Side-chain substitutions in a minibinder against sulfurtransferase TusA

The target was sulfurtransferase TusA, represented by this sequence: MRHVVDARGSFCPGPITELIKTYRKAQPGDEIELLATDPAAKSDVAAWAAKSKNEVVEVKEEQGYIRIVIRVTPKGG

The starting minibinder had this sequence: PSLTDIGVARARARILAAHRASRDTGPGAIDHKLRAYIRIVLETAREVALDEAGGSLSEAQVRELRRRIFMRLLPYILRLLQ

Modelled complex:
């Protein structure tokens, strides 16, 4: 299942906050598509994903925004 | 210490105090606490910018300070919300 989070027009902590709220509702194997215009969103999401053990599976620059796709991963082992 | 270091220390203490004072429970409590802790970070960043930099930071610089403080504290905030 893919969840779409449109955080265009906001700055940190807006994009990461909306991502986390959606993540709490998601199940392992789901994907979350984040749309953002904050230039820091890529690094902020990568930092969150590394700490939370989720995978960034796509980062694509579109016209005027960036699309970041995160796969919700099961806990290890 | 950097402006970020000052802000992190100040916001962390305020978040902990707010956490300890909270009786908010149930399914919506985590969302409410997250918003409250974020508000503390935003207010602390503006305060640090005024107190330590005398208002010399641009809006973009204050946003960057806010981001750095928040991202440093995010693991701590998430542990409090468990």
């Amino acid at each position: 299942m893919r969840h779409v989070v449109d955080a265009r027009g906001s700055f940190c902590p807006g994009p990461i906050t909306e991502l986390i709220k959606t993540y709490r509702k998601a199940q392992p194997g789901d994907e979350i598509e984040l749309l953002a215009t904050d230039p820091a969103a890529k690094s902020d999401v990568a930092a969150w994903a590394a700490k939370s053990k989720n995978e960034v599976v796509e980062v694509k620059e579109e016209q005027g925004y960036i699309r970041i796709v995160i796969r919700v991963t099961p806990k290890g082992g | 210490p950097s402006l970020t270091d000052i802000g992190v220390a100040r916001a962390r203490a305020r978040i902990l105090a707010a956490h300890r004072a909270s009786r908010d429970t149930g399914p919506g409590a985590i969302d409410h606490k997250l918003r409250a802790y974020i508000r503390i970070v935003l207010e602390t960043a503006r305060e640090v910018a005024l107190d330590e930099a005398g208002g010399s930071l641009s809006e973009a610089q204050v946003r960057e300070l806010r981001r750095r403080i928040f991202m440093r504290l995010l693991p701590y905030i998430l542990r409090l919300l468990q």

No binder described here was made or assayed, and all structures and binding effects are computed predictions.

1. The first mutant combined I38L and R67V. In the starting design, I38 on binder helix 2 lay against target P13 and T17, while R67 on helix 3 touched target C12, A40 and D44, forming a salt bridge with the last. Once the pair was introduced, the predicted interaction weakened, and the starting design remained the incumbent, the best so far. The mutant could not be placed reliably on the target. Valine cannot form a salt bridge, a plausible cost, but neither substitution was tried alone.

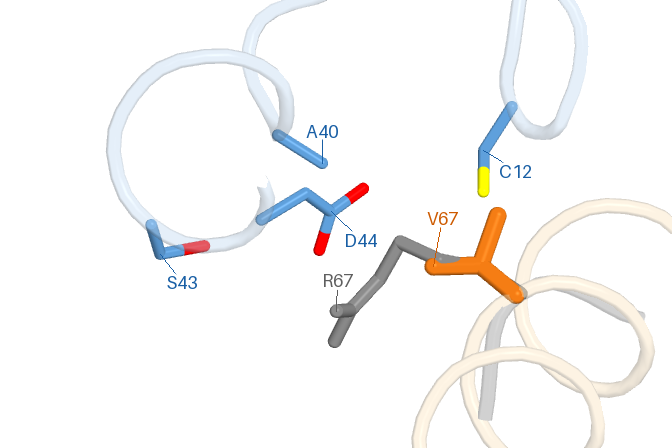
R67V laid onto the earlier design's pose, with the old side chain in gray, the new one in orange and target C12, A40, S43 and D44 in blue. Only one of the repeated predictions is pictured each time, with dashes for its possible hydrogen bonds; a bond that most other predictions lack is treated as absent in the text.

2. M71Y replaced a methionine on binder helix 3 that rested against target C12 and D44. The variant was predicted to be a worse binder than the incumbent and was set aside. Its binding geometry was uncertain. A rigid aromatic ring may have been hard to accommodate where the slender, flexible methionine had fitted.

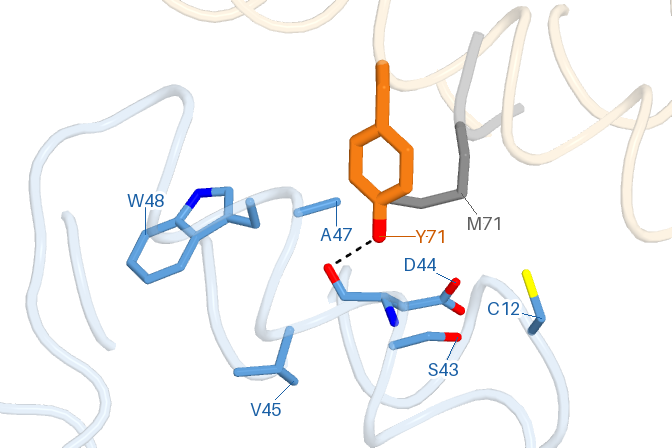
M71Y with target C12, S43, D44, V45, A47 and W48.

3. R67H and F70V were made together on binder helix 3. R67 held the salt bridge to target D44, and F70 covered target C12, P13 and I16. The prediction flagged a possible loss of affinity, and the incumbent stayed. No dependable model of the complex emerged. Histidine is shorter than arginine and mostly neutral, and valine offers less surface than phenylalanine, so either could have been responsible.

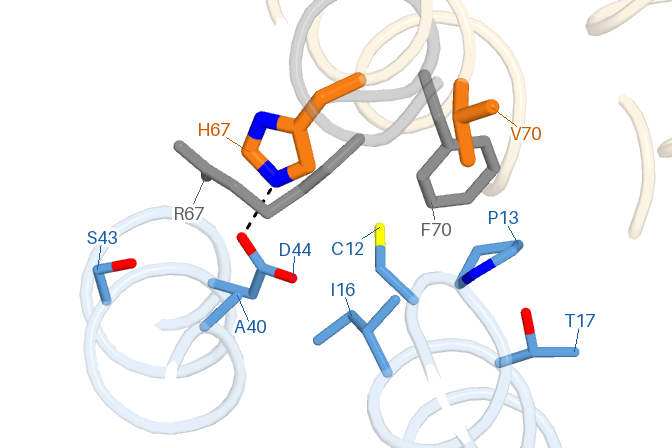
R67H and F70V with target C12, P13, I16, T17, A40, S43 and D44.

4. L42M and F70W altered binder residues that converged on target P13, L42 from helix 2 and F70 from helix 3. Incorporating them was predicted to reduce affinity, and neither was kept. The new contacts could not be assigned with confidence. The larger indole or the longer methionine may have disturbed the fit around the proline, although their effects were not separated.

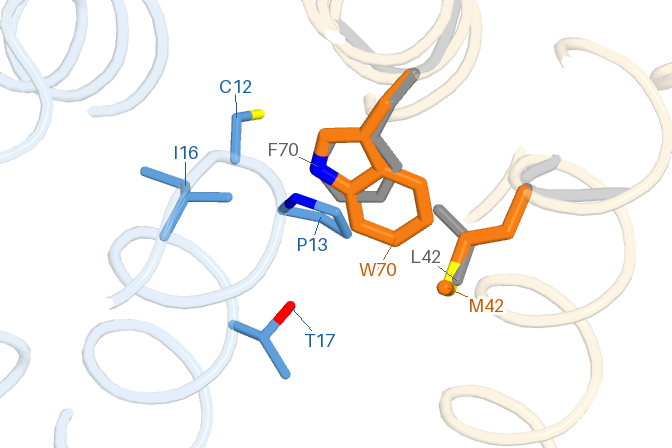
F70W and L42M laid onto the earlier design's pose, with target C12, P13, I16 and T17.

5. M71K put a positive charge in place of the binder methionine beside target C12 and D44. The computed verdict was an impaired binder, so methionine was retained. Although lysine might in principle pair with D44, no trustworthy pose supported that idea. The binder's R67 already engaged that carboxylate, and position 71 was perhaps better served by uncharged packing.

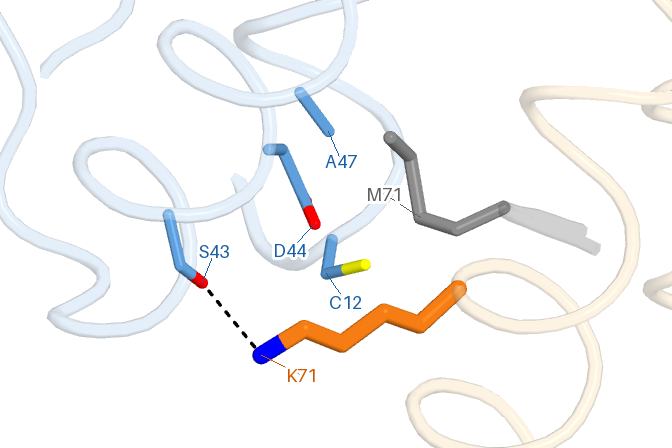
M71K with target C12, S43, D44 and A47.

6. R35W and R63F exchanged binder arginines for aromatic residues. R35 on helix 2 sat near the like charge of target K21, and R63 on helix 3 lay against target F11. With both introduced, the modelled interaction weakened greatly, and the mutant was dropped. Its position on the target was unresolved. Removing a repulsion should not in itself hurt, which suggested that the bulk of tryptophan, the loss of R63, or both had been costly.

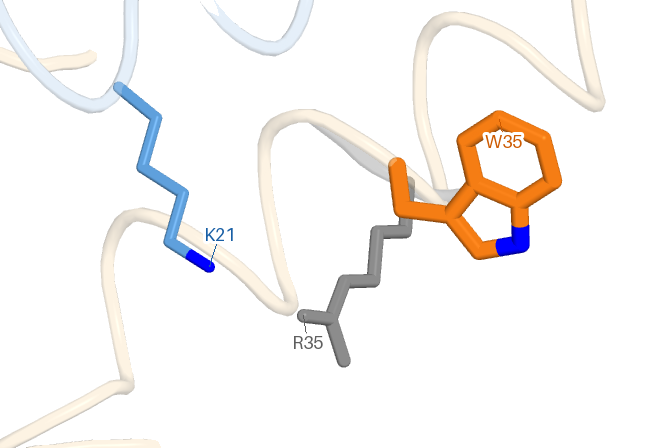
R35W with target K21.

7. I30Q placed a polar amide on binder helix 2, where isoleucine had leaned on target R24. In the prediction, the variant looked neither better nor worse than the incumbent, which was retained. Q30 only grazed R24. Since that contact could fade without evident cost, the isoleucine had probably contributed little.

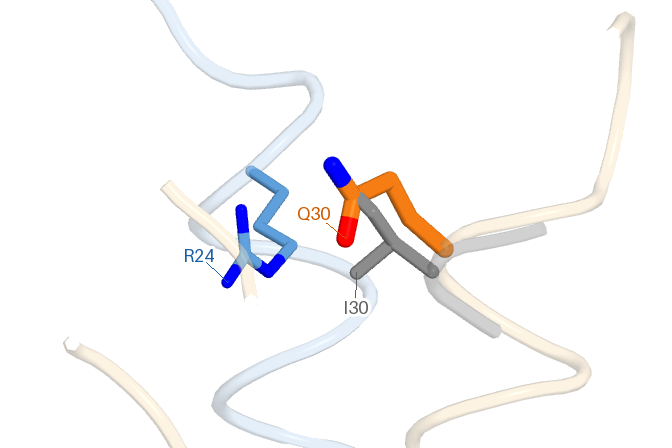
I30Q with target R24.

8. M71S shortened the binder side chain that met target C12 and D44. It was flagged for a predicted loss of affinity and was not carried forward. No reliable bound arrangement was obtained. With aromatic, charged and small polar replacements all faring worse, the site appeared to prefer methionine's combination of reach, flexibility and nonpolar character.

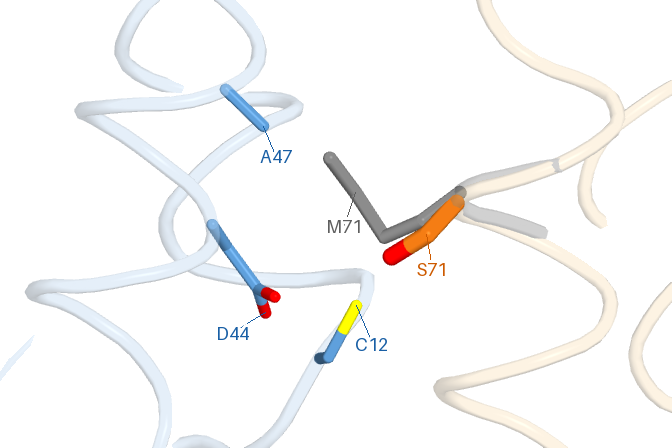
M71S laid onto the earlier design's pose, with target C12, D44 and A47.

9. I30F put an aromatic ring in place of the binder isoleucine that touched target R24. Incorporating it was predicted to raise affinity, and this mutant became the incumbent. F30 kept the contact with R24 and also reached target I20. The ring probably extended the nonpolar interface along the target helix, covering surface that neither isoleucine nor glutamine had reached.

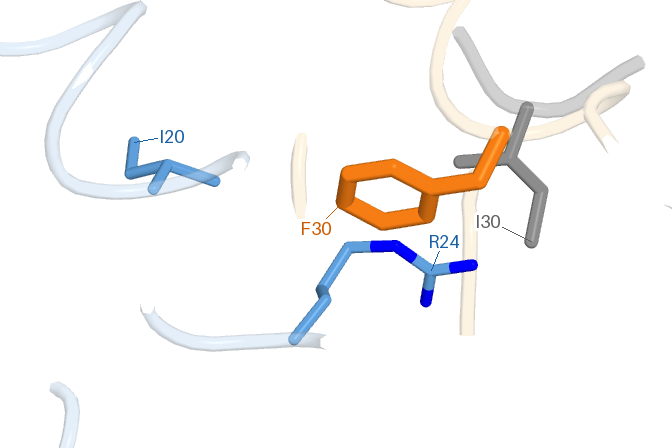
I30F with target I20 and R24.

10. R63E reversed the charge of the binder residue lying against F11, in a target loop. The predicted verdict was a severely impaired binder, and the I30F incumbent stood. The mutant had no well-defined pose. Arginine can lay its flat, cationic end against an aromatic face, whereas a carboxylate is poorly suited to one. Loss of such an interaction was a reasonable, though unproven, explanation.

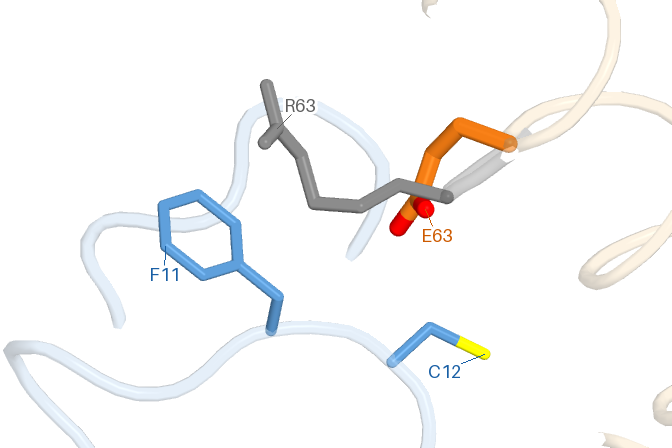
R63E with target F11 and C12.

11. L74A trimmed a leucine on binder helix 3 that was in contact with target I20. Once it was introduced, the computed interaction weakened sharply, so leucine was kept. The complex could not be modelled with confidence. Alanine's methyl group presumably fell short of I20 and left a gap in the hydrophobic packing, although reduced support for the binder's own fold could not be excluded.

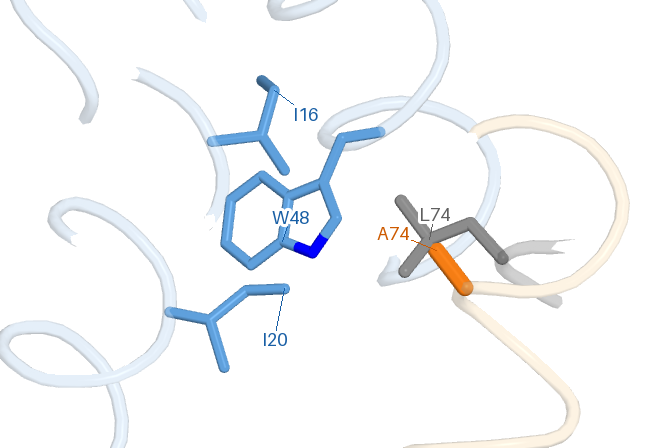
L74A with target I16, I20 and W48.

12. F70M substituted a flexible chain for the binder ring that spanned target C12, P13 and I16. The variant looked like a worse binder than the incumbent in the model and was discarded. M70 still met C12 and P13 but no longer touched I16. Hydrophobicity alone thus seemed insufficient, and the breadth of the phenyl ring was probably needed to cover the patch.

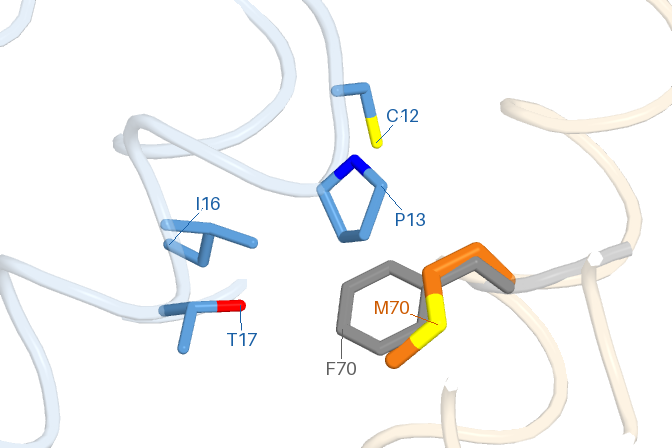
F70M with target C12, P13, I16 and T17.

13. F30Q was paired with R63L. The binder's F30 had rested on target I20 and R24, and its R63 on target F11. The prediction flagged a large loss of affinity, leaving the incumbent in place. No credible pose was available to inspect. Glutamine had earlier been equivalent to isoleucine at position 30, so it probably surrendered the gain from phenylalanine. The size of the drop suggested that leucine was also a poor substitute for R63.

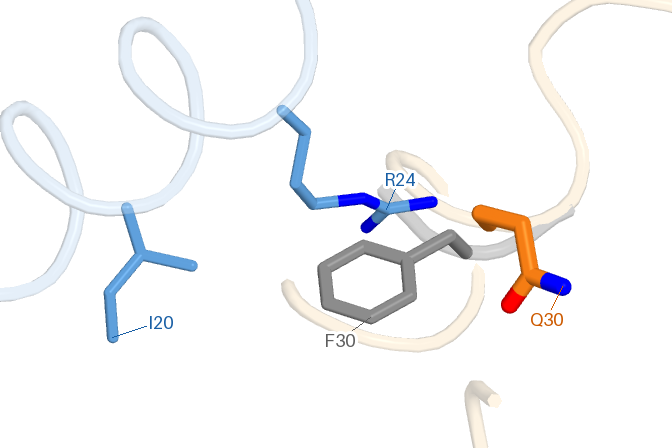
F30Q with target I20 and R24.

14. R23D reversed a charge in a binder loop that had no persistent contact with the target. Incorporating it was predicted to leave affinity about the same, and it was not adopted. D23 likewise made no lasting contact. The position was probably too far from the interface for its charge to matter much.

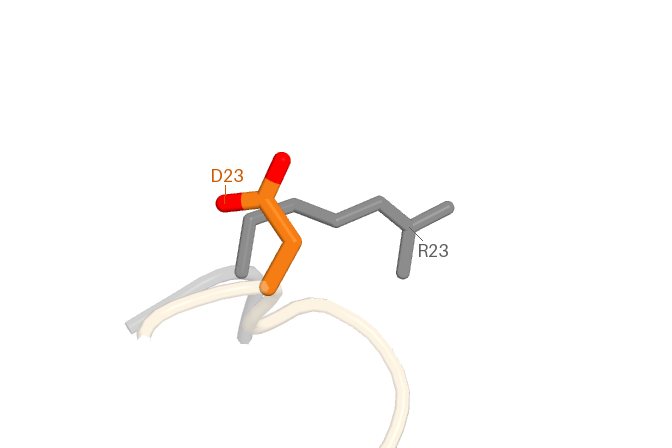
R23D, with no target residue close enough to be drawn.

15. R35D and L42I both lay on binder helix 2, where R35 faced the positive charge of target K21 and L42 touched target P13. The computed verdict was a greatly improved binder, and both substitutions passed into the new incumbent. D35 formed a salt bridge with K21, while I42 had no stable target contact. Elsewhere, binder L34 gained packing against target T17 and K21, and binder F70 lost its contact with target C12. Turning a repulsion into an attraction was the most plausible source of the gain, but no mutant separated R35D from L42I.

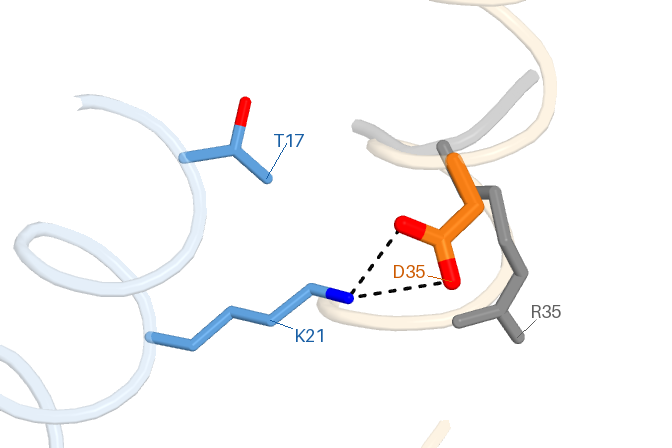
R35D with target T17 and K21.

16. D24E lengthened a binder loop residue that had no regular target contact, and I38A shortened the helix 2 residue lying on target P13 and T17. Once they were introduced, the predicted interaction strengthened, and this mutant became the incumbent. E24 remained unengaged, and A38 touched only P13. Binder I42 now reached P13, binder L34 traded target K21 for I20, and binder D35 came near the like charge of target E18. A smaller residue at 38 may have let the helix settle differently, but these mixed changes did not clearly explain the gain, and a contribution from D24E remained possible.

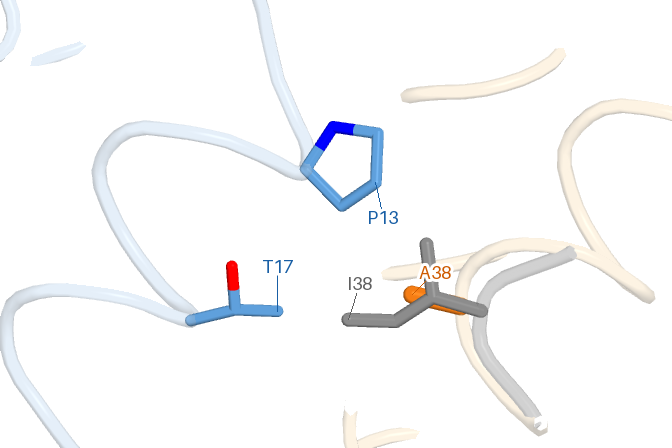
I38A with target P13 and T17.

17. R67H was combined with F70L on binder helix 3. In the incumbent, R67 lay along target C12 and A40 and formed its salt bridge with D44, while F70 covered target C12, P13, I16 and T17. The variant was predicted to be a far worse binder than the incumbent and was rejected. H67 kept the same neighbours but offered D44 a hydrogen bond in place of the salt bridge. L70 reached only C12 and P13, and binder M71 lost contact with C12. Weaker charge pairing and reduced nonpolar coverage could both have contributed.

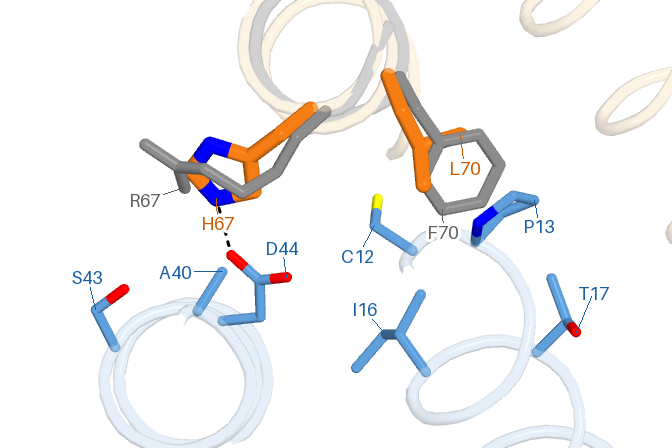
R67H and F70L with target C12, P13, I16, T17, A40, S43 and D44.

The best design overall was mutant 16, which carried D24E, I30F, R35D, I38A and L42I. It was predicted to bind far better than the starting design, and its interface was modelled with confidence.

Its sequence was: PSLTDIGVARARARILAAHRASRETGPGAFDHKLDAYARIVIETAREVALDEAGGSLSEAQVRELRRRIFMRLLPYILRLLQ

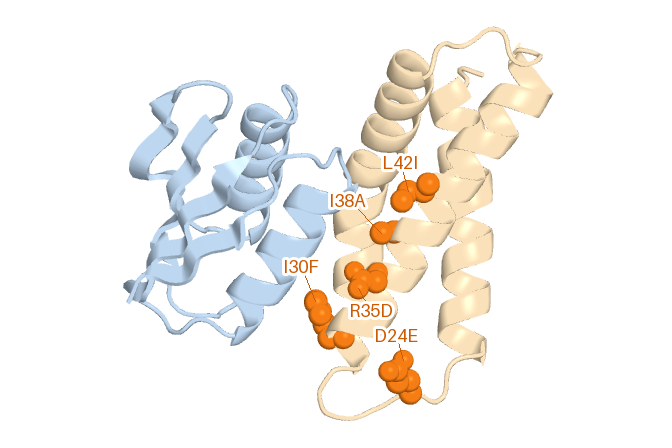
The whole final complex, with the target in pale blue, the binder in pale orange and the side chains that differ from the start as orange spheres.

The predictions favored a binder that covered the target's nonpolar stretch, from F11, C12 and P13 to I16 and I20, while complementing the nearby charges. On binder helix 3, this meant arginine at 63 against target F11, arginine at 67 paired with target D44, and phenylalanine at 70 across target C12, P13, I16 and T17. It also meant flexible, nonpolar methionine at 71 and leucine at 74, the latter reaching target I20. In the final model, binder R66 hydrogen-bonded to the backbone of target C12 and binder L78 touched I20, although neither was varied.

On binder helix 2, the predictions favored an aromatic ring at 30 against target I20 and R24. They also favored an acid at 35 opposite target K21 and a small residue at 38 over target P13, though each was assessed only alongside another substitution. Binder L34 and I42 added nonpolar packing, and the unvaried D31 formed a salt bridge with target K25. The binder's loop positions 23 and 24 made no lasting contact with the target.

The predictions argued against an acid at binder position 63, truncation of L74, methionine at 70, and tyrosine, lysine or serine at 71. Less directly, they disfavored a positive charge facing target K21. Every mutant that replaced the binder's R63, R67 or F70 was predicted to bind worse, although most carried a second substitution, so those side chains were best left in place.